Designing an antibody Fv against CHCHD7

The target was human coiled-coil-helix-coiled-coil-helix domain-containing protein 7 (CHCHD7).

Target sequence: MPSVTQRLRDPDINPCLSESDASTRCLDENNYDRERCSTYFLRYKNCRRFWNSIVMQRRKNGVKPFMPTAAERDEILRAVGNMPY

Starting Fv, numbered sequentially along each chain: VH: EVQLVESGAEVKKPGSSVKVSCKASGGTFSDYAISWVRQAPGQGPEWMGGIIPIFGTAKYAPKFQGRVTITADDFAGTVYMELSSLRSEDTAMYYCAREDWSKYYYMDVWGKGTTVTVSS VL: QSVLTQPPSVSAAPGQKVTISCSGSSSNIGNNYVSWYQQLPGTAPKLLIYDNNKRPSGIPDRFSGSKSGTSATLGITGLQTGDEANYYCGTWDSSLSAGVVFGGGTKLTVL

Co-folded model of the target and the binder:
């Protein structure tokens, strides 16, 4: 079984990895002043919100894996047209 | 209602380490940071550090830097605090407390606390 | 030797008003939001005030907070015997060794 850390870094499991890394970098660079990082936090939250809605739809339709792979997510984002987060 | 539950009380010898867990009842920490705060008898609270479990990033108070390690198991909804090189001055009540990681630092839910006693 | 300074005790009769002060510096209270916590005997702290002056759900409006310069104030009106507790201010300190700091606490006695 992969460790918790390996699962958080796996792009097929964590669709918002780049957004969480950007948020962490902002905190480290700004001495943990959360107000300076609010745009990054919002982008991460919107990313999670979007993919959670996709997972819920795939669960209802019996489509596996419920979290789309990185390749499948690229296709979904192209179909949406505008970046949803 | 979310409740935070720390692991049970511990009695330790000087020079050893303690690892305390904190678990959210019925939920995960996806929207939250967890801070560890201790309170020695008759004293005010003292922040030890905190973690944002979904980011996996921790910030430590300078006094505890090098002695404290805070880690998370986001899928189990559990956060751990390990304090090493224990001394009698580390005898205190240890709390985990929850905060929204996207807002300013305030702790809206506190665990009941667990006692760590350091004695020979 | 708390970074934030509070009076060690205050007291008043039931029905009266008290204020509890919290003094800090520009690196903490001056530039950051203040929170207040109530700790009833034998219990964990409980959030009373966040963002200087906001109350979480379930906290009555007789508890109030304010901030001016590098000082913050908790106000409690209509004192009740159940308000007898320790009260702590807390905030972020944004200096080079940044972190959360608390006051040493104020014991409120209702006589």
């Amino acid at each position: 079984m992969p460790s918790v850390t390996q699962r958080l870094r796996d792009p097929d499991i964590n669709p918002c990895l780049s957004e969480s890394d950007a948020s962490t970098r902002c905190l480290d660079e700004n001495n943990y002043d959360r107000e300076r990082c609010s745009t990054y936090f919002l982008r991460y939250k919107n990313c999670r919100r979007f993919w959670n809605s996709i997972v819920m739809q795939r669960r209802k339709n019996g489509v596996k894996p419920f979290m789309p792979t990185a390749a499948e997510r690229d296709e979904i984002l192209r179909a949406v047209g505008n970046m949803p987060y | 209602e979310v409740q935070l539950v720390e692991s049970g009380a511990e009695v330790k010898k000087p020079g050893s380490s303690v690892k305390v867990s904190c678990k959210a009842s019925g939920g995960t920490f996806s929207d939250y940071a967890i801070s560890w705060v201790r309170q020695a008898p008759g004293q005010g609270p003292e922040w030890m550090g905190g973690i944002i479990p979904i980011f996996g990033t921790a910030k430590y108070a300078p006094k505890f830097q090098g002695r404290v390690t805070i880690t998370a198991d986001d899928f189990a909804g559990t956060v751990y605090m390990e304090l090493s090189s224990l001394r009698s001055e580390d005898t205190a009540m240890y709390y985990c407390a929850r905060e929204d990681w996207s807002k300013y630092y305030y702790m809206d839910v506190w665990g009941k606390g667990t006692t760590v006693t350091v004695s020979s | 030797q708390s970074v934030l300074t509070q009076p060690p005790s205050v007291s008043a009769a039931p029905g009266q008003k008290v204020t509890i002060s919290c003094s800090g510096s520009s690196s903490n209270i001056g530039n950051n939001y203040v929170s207040w916590y109530q700790q009833l005997p034998g219990t964990a702290p409980k959030l009373l005030i966040y963002d200087n002056n906001k109350r979480p759900s379930g906290i009555p409006d007789r508890f109030s907070g304010s901030k001016s310069g590098t000082s913050a104030t908790l106000g409690i009106t209509g004192l009740q015997t159940g308000d007898e507790a320790n009260y702590y201010c807390g905030t972020w300190d944004s200096s080079l060794s940044a972190g959360v700091v608390f006051g040493g606490g104020t014991k409120l006695t209702v006589l």

All structures and binding effects described here were computed predictions, and none was measured by experiment.

Round 1. The starting Fv, as the first working design, received heavy-chain I54M with light-chain S94R and S97Y. The isoleucine had rested against target Y44, while neither serine had a lasting contact. With these substitutions, engagement with the target was predicted to be about the same, and they were not kept. Light-chain R94 formed salt bridges with target D33 and E35 but lay near the like charge of target R36. Heavy-chain M54 only grazed target L8, Y44 and R48, and light-chain Y97 found no steady partner. Looser packing may have offset the new charge pairing.

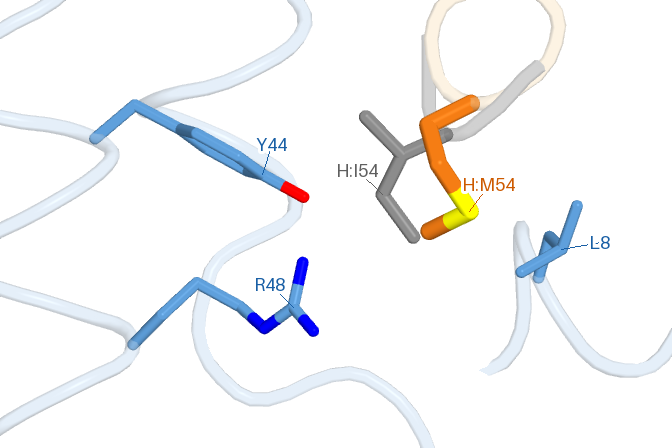
Heavy-chain I54M is shown with target L8, Y44 and R48, with the old side chain gray, the new one orange and target residues blue. The close-ups each come from a single predicted structure, whose polar contacts are dashed; the text counts only contacts that most of the models share.

Round 2. Heavy-chain I52L was combined with light-chain N32Y and S94R. Of the old residues, only the isoleucine had reached the target, brushing its L27. This variant was predicted to bind more loosely and was set aside. Light-chain Y32 hydrogen-bonded to target D33 and lay against both D33 and E35, while heavy-chain L52 made only glancing contacts. Light-chain R94 sat near target R36 with no salt bridge. The tyrosine may have occupied the acidic patch, leaving the arginine with repulsion and nothing to compensate for it.

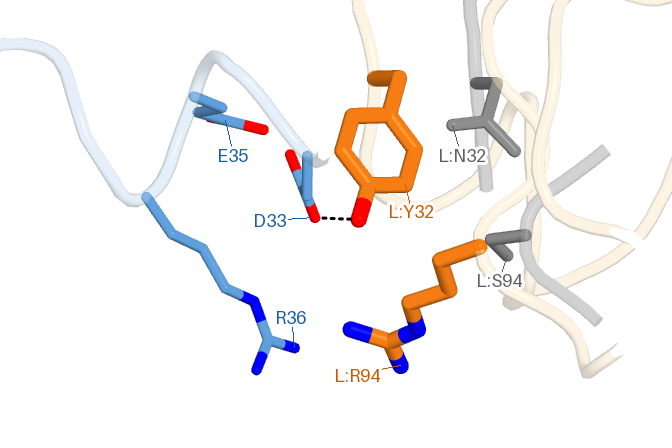
Light-chain N32Y and S94R are shown with target D33, E35 and R36.

Round 3. Heavy-chain I54Y, K103E and Y104E were made together with light-chain S94L. The isoleucine had touched target Y44, the lysine had made a backbone hydrogen bond to target R34, and the tyrosine had leaned on and hydrogen-bonded to target E35. The serine had no regular partner. Predicted affinity fell sharply, and the working design was retained. The complex could not be modelled reliably, so no new contacts could be assigned. A glutamate facing target E35 was a plausible source of repulsion, but no single substitution could be blamed.

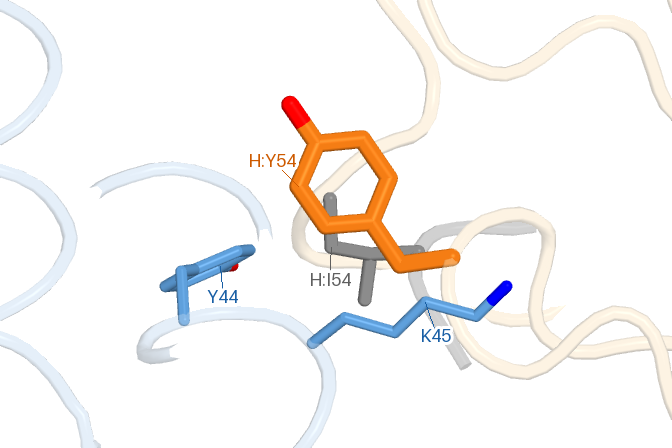
Heavy-chain I54Y is shown with target Y44 and K45, with the old binder overlaid on the new pose.

Round 4. Heavy-chain D31E and Y106G were joined by light-chain S35H and S94R, all at positions without persistent target contact. Introduced into the working design, they produced a gain in predicted binding and were carried forward. Light-chain R94 formed a salt bridge with target D33, although target R36 remained close. The other new residues did not engage the target. Heavy-chain T57 gained a backbone hydrogen bond to target Y32 and heavy-chain Y104 settled against target R34, while heavy-chain Y105 lost its hold on both. The salt bridge was the most visible explanation, though its contribution was not isolated.

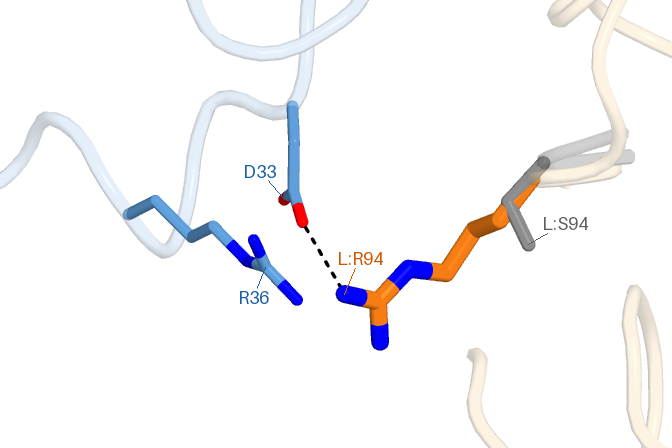
Light-chain S94R is shown with target D33 and R36.

Round 5. Heavy-chain S102E was tried alone. The serine had fitted against target F41 and hydrogen-bonded to target K45. Computed binding deteriorated severely, and the substitution was dropped. No dependable bound structure emerged. Although glutamate can pair with lysine, its longer, charged side chain probably could not be accommodated beside the phenylalanine ring, where a small hydroxyl group had sufficed.

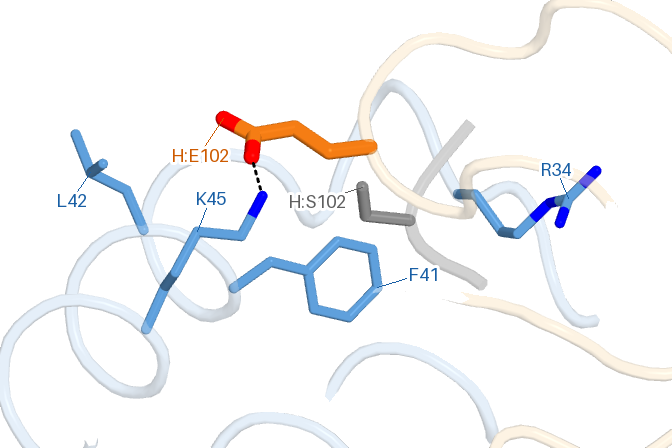
Heavy-chain S102E is shown with target R34, F41, L42 and K45.

Round 6. Heavy-chain M107F replaced a CDR-H3 residue that had no sustained contact with the target. With phenylalanine there, engagement was predicted to be enhanced, and the substitution entered the working design. The new ring made no sustained contact either, so the contacts did not explain the gain. It may have supported the binding loop from within the antibody.

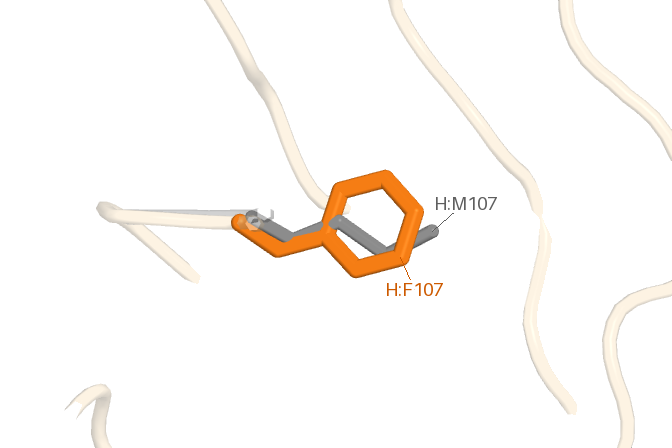
Heavy-chain M107F is shown, with no target residue near enough to be drawn.

Round 7. Heavy-chain G50M and E99D were paired. The glycine had no stable contact, whereas the glutamate had formed a salt bridge with target R34. The variant was expected to bind much like the working design and was not adopted. Heavy-chain M50 packed against target Y32 and R34, and the shorter aspartate kept the salt bridge. Light-chain S95 and L96 gained backbone hydrogen bonds to target N31, while heavy-chain K103 lost its bond to target R34. Gains and losses may have roughly cancelled.

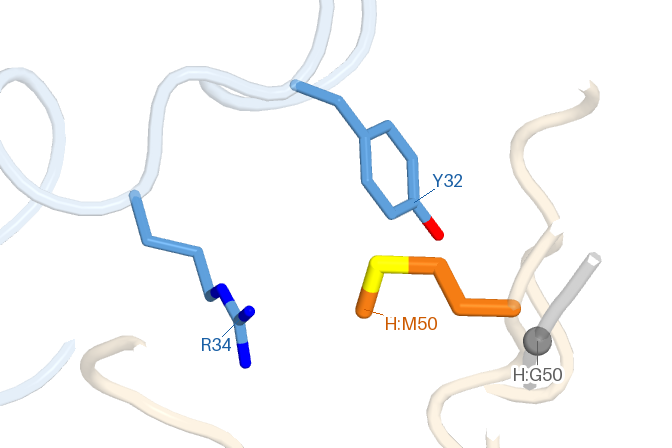
Heavy-chain G50M is shown with target Y32 and R34.

Round 8. Heavy-chain E31S and light-chain H35N altered two residues introduced in round 4, neither of which had consistently touched the target. Predicted affinity weakened greatly, and both substitutions were discarded. The binder could no longer be placed on the target with confidence, and the earlier contacts offered no explanation. An indirect effect on loop shape or overall charge was possible.

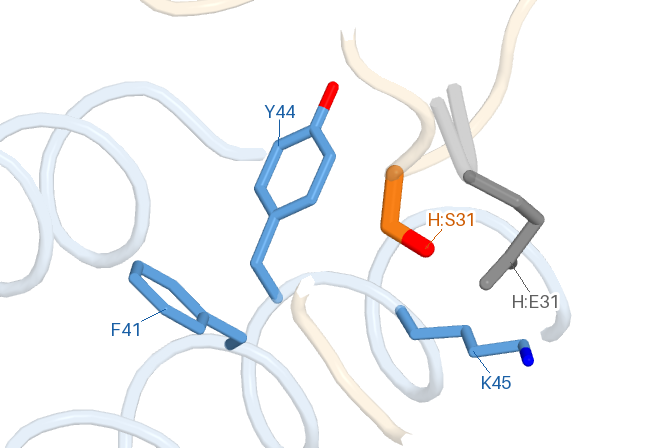
Heavy-chain E31S is shown with target F41, Y44 and K45, with the old binder overlaid on the new pose.

Round 9. Heavy-chain E99D was made by itself, shortening the acid that paired with target R34. In the working design it produced essentially no net change in predicted binding, so glutamate stayed. The aspartate preserved the salt bridge. Heavy-chain Y104 gained packing against target E35, and heavy-chain Y105 regained hydrogen bonds to target R34 and the backbone of target Y32, without evident benefit. The position appeared to tolerate either length of acidic side chain.

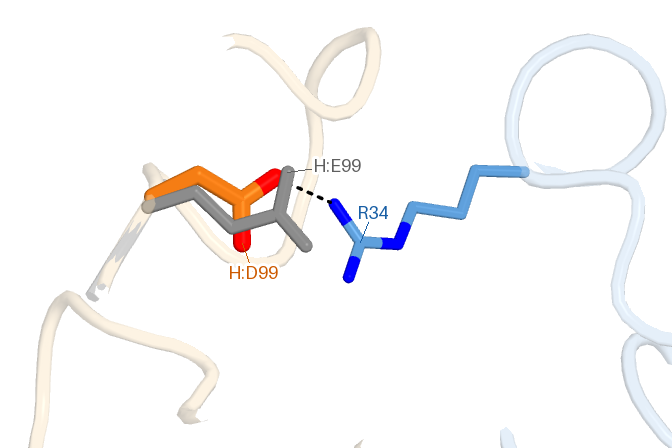
Heavy-chain E99D is shown with target R34.

Round 10. Heavy-chain A33Y and S102W exchanged small residues for aromatic ones. The alanine had just reached target R34, and the serine had contacted target F41 and K45. Modelled binding deteriorated steeply, and neither substitution was kept. No trustworthy arrangement of the complex was obtained. Together with round 5, this suggested that heavy-chain position 102 had little room for a larger side chain, although the new tyrosine could also have contributed.

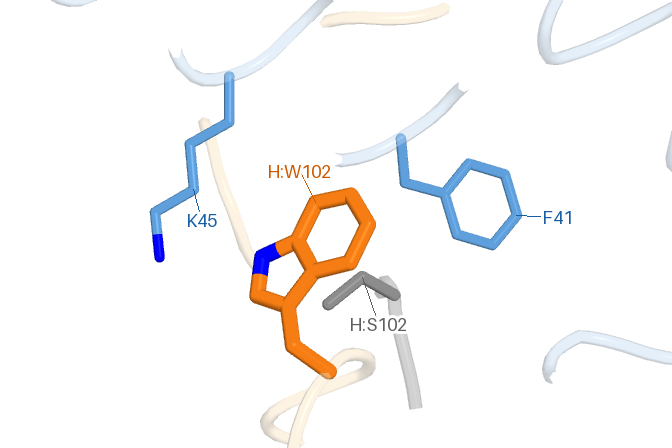
Heavy-chain S102W is shown with target F41 and K45.

Round 11. Heavy-chain G50M was combined with heavy-chain G106Y, which restored the starting tyrosine. Neither glycine had maintained a target contact. With this pair, engagement was predicted to be slightly enhanced, and both were carried forward. Heavy-chain M50 lay against target Y32, while heavy-chain Y106 had no steady target partner. Heavy-chain Y104 and Y105 recovered the same contacts as in round 9. Since those contacts had brought no clear benefit then, the small gain may have come from methionine packing, from a less flexible CDR-H3, or from both.

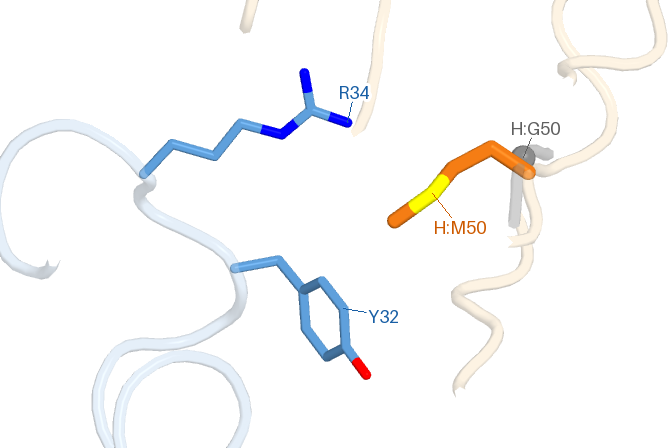
Heavy-chain G50M is shown with target Y32 and R34.

Round 12. Heavy-chain T57K was tested with light-chain H35N. The threonine had touched target T24 and Y32 and hydrogen-bonded to the latter, while the histidine had no lasting contact. The variant was predicted to bind about as well as the working design, which stayed unchanged. Heavy-chain K57 kept the packing and traded the hydrogen bond for a salt bridge with target D28, perhaps an even exchange. Heavy-chain F55 shifted from target F41 to T24, and heavy-chain K59 lost a hydrogen bond to target N31. Tolerance of light-chain H35N here pointed tentatively to heavy-chain E31S, or the combination, as the difficulty in round 8.

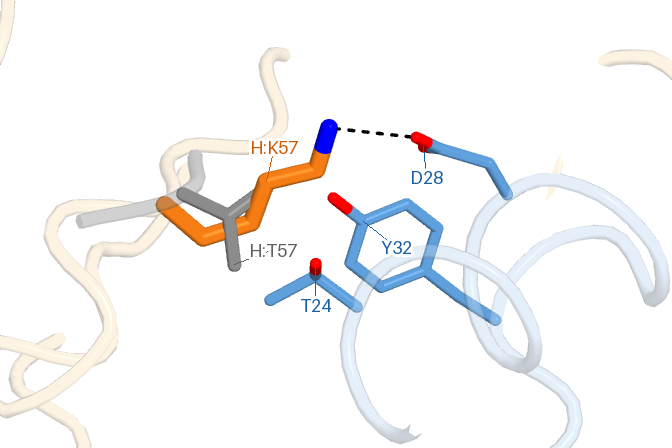
Heavy-chain T57K is shown with target T24, D28 and Y32.

Round 13. Heavy-chain P62Q, K103E and Y104W were introduced together. The framework proline had no regular contact, the lysine had made a backbone hydrogen bond to target R34, and the tyrosine had rested on target E35. Predicted affinity improved slightly, and all three were retained. Heavy-chain E103 formed a salt bridge with target K45, whereas the glutamine and tryptophan held no steady contact. Heavy-chain M50 added packing against target R34, but heavy-chain W101 and Y105 lost hydrogen bonds to target R34 and Y32, respectively. The charge reversal plausibly suited target K45, though it was not tested alone. Its presence here also suggested that it had not, by itself, caused the loss in round 3.

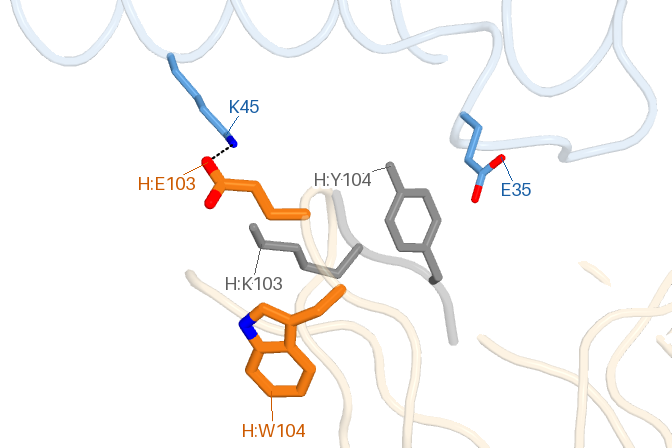
Heavy-chain K103E and Y104W are shown with target E35 and K45.

Round 14. Heavy-chain T57M was paired with heavy-chain Y105Q. The threonine had made backbone and side-chain hydrogen bonds to target Y32, and the tyrosine had lain against target R34. Placed in the working design, the pair produced a loss in predicted binding and was rejected. Heavy-chain M57 touched target T24, L27 and Y32 without hydrogen bonding, and heavy-chain Q105 still met target R34. Heavy-chain M50 lost its packing, and heavy-chain F55 moved from target F41 to T24 and L27. The added nonpolar contact may not have repaid the lost hydrogen bonds, and glutamine may have been a poorer partner for arginine than an aromatic ring.

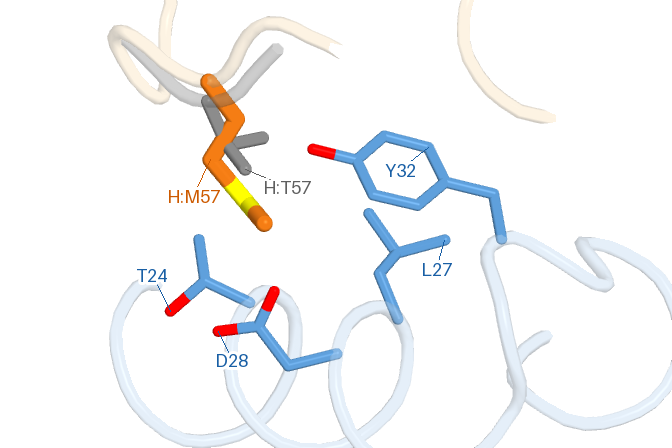
Heavy-chain T57M is shown with target T24, L27, D28 and Y32.

The best design overall came from round 13. It had a confidently modelled interface and was predicted to bind far better than the starting Fv. It carried heavy-chain D31E, G50M, P62Q, K103E, Y104W and M107F, with light-chain S35H and S94R.

Final sequence: VH: EVQLVESGAEVKKPGSSVKVSCKASGGTFSEYAISWVRQAPGQGPEWMGMIIPIFGTAKYAQKFQGRVTITADDFAGTVYMELSSLRSEDTAMYYCAREDWSEWYYFDVWGKGTTVTVSS VL: QSVLTQPPSVSAAPGQKVTISCSGSSSNIGNNYVHWYQQLPGTAPKLLIYDNNKRPSGIPDRFSGSKSGTSATLGITGLQTGDEANYYCGTWDRSLSAGVVFGGGTKLTVL

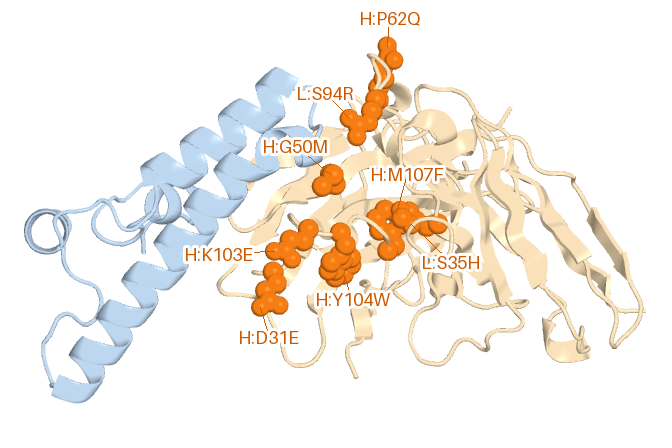
The whole final complex is shown with the target pale blue, the binder pale orange and the side chains that differ from the start as orange spheres.

The predictions favored a binder that covered the target's aromatic residues with nonpolar side chains. Heavy-chain I54, F55 and W101 gathered around the helical face bearing target F41 and Y44, with a small, polar serine at heavy-chain position 102. In the target's loop, Y32 was enclosed by heavy-chain M50 and K59 and light-chain W92, and it was hydrogen-bonded by heavy-chain T57. Target N31 took hydrogen bonds from heavy-chain K59 and the light-chain backbone at S95 and L96.

Around this packing, the predictions favored complementary charges: an acid at heavy-chain position 99 for target R34, with heavy-chain Y105 alongside, glutamate at heavy-chain position 103 for target K45, and arginine at light-chain position 94 for target D33 and E35. They also favored phenylalanine at heavy-chain position 107, despite its lack of direct contact.

The clearest thing to avoid was a larger or charged residue at heavy-chain position 102. On the less certain evidence of combined substitutions, the predictions also disfavored an acid at heavy-chain position 104, serine at heavy-chain position 31, tyrosine at light-chain position 32 beside the target's acidic patch, and giving up the polar contacts of heavy-chain T57 together with the ring of heavy-chain Y105.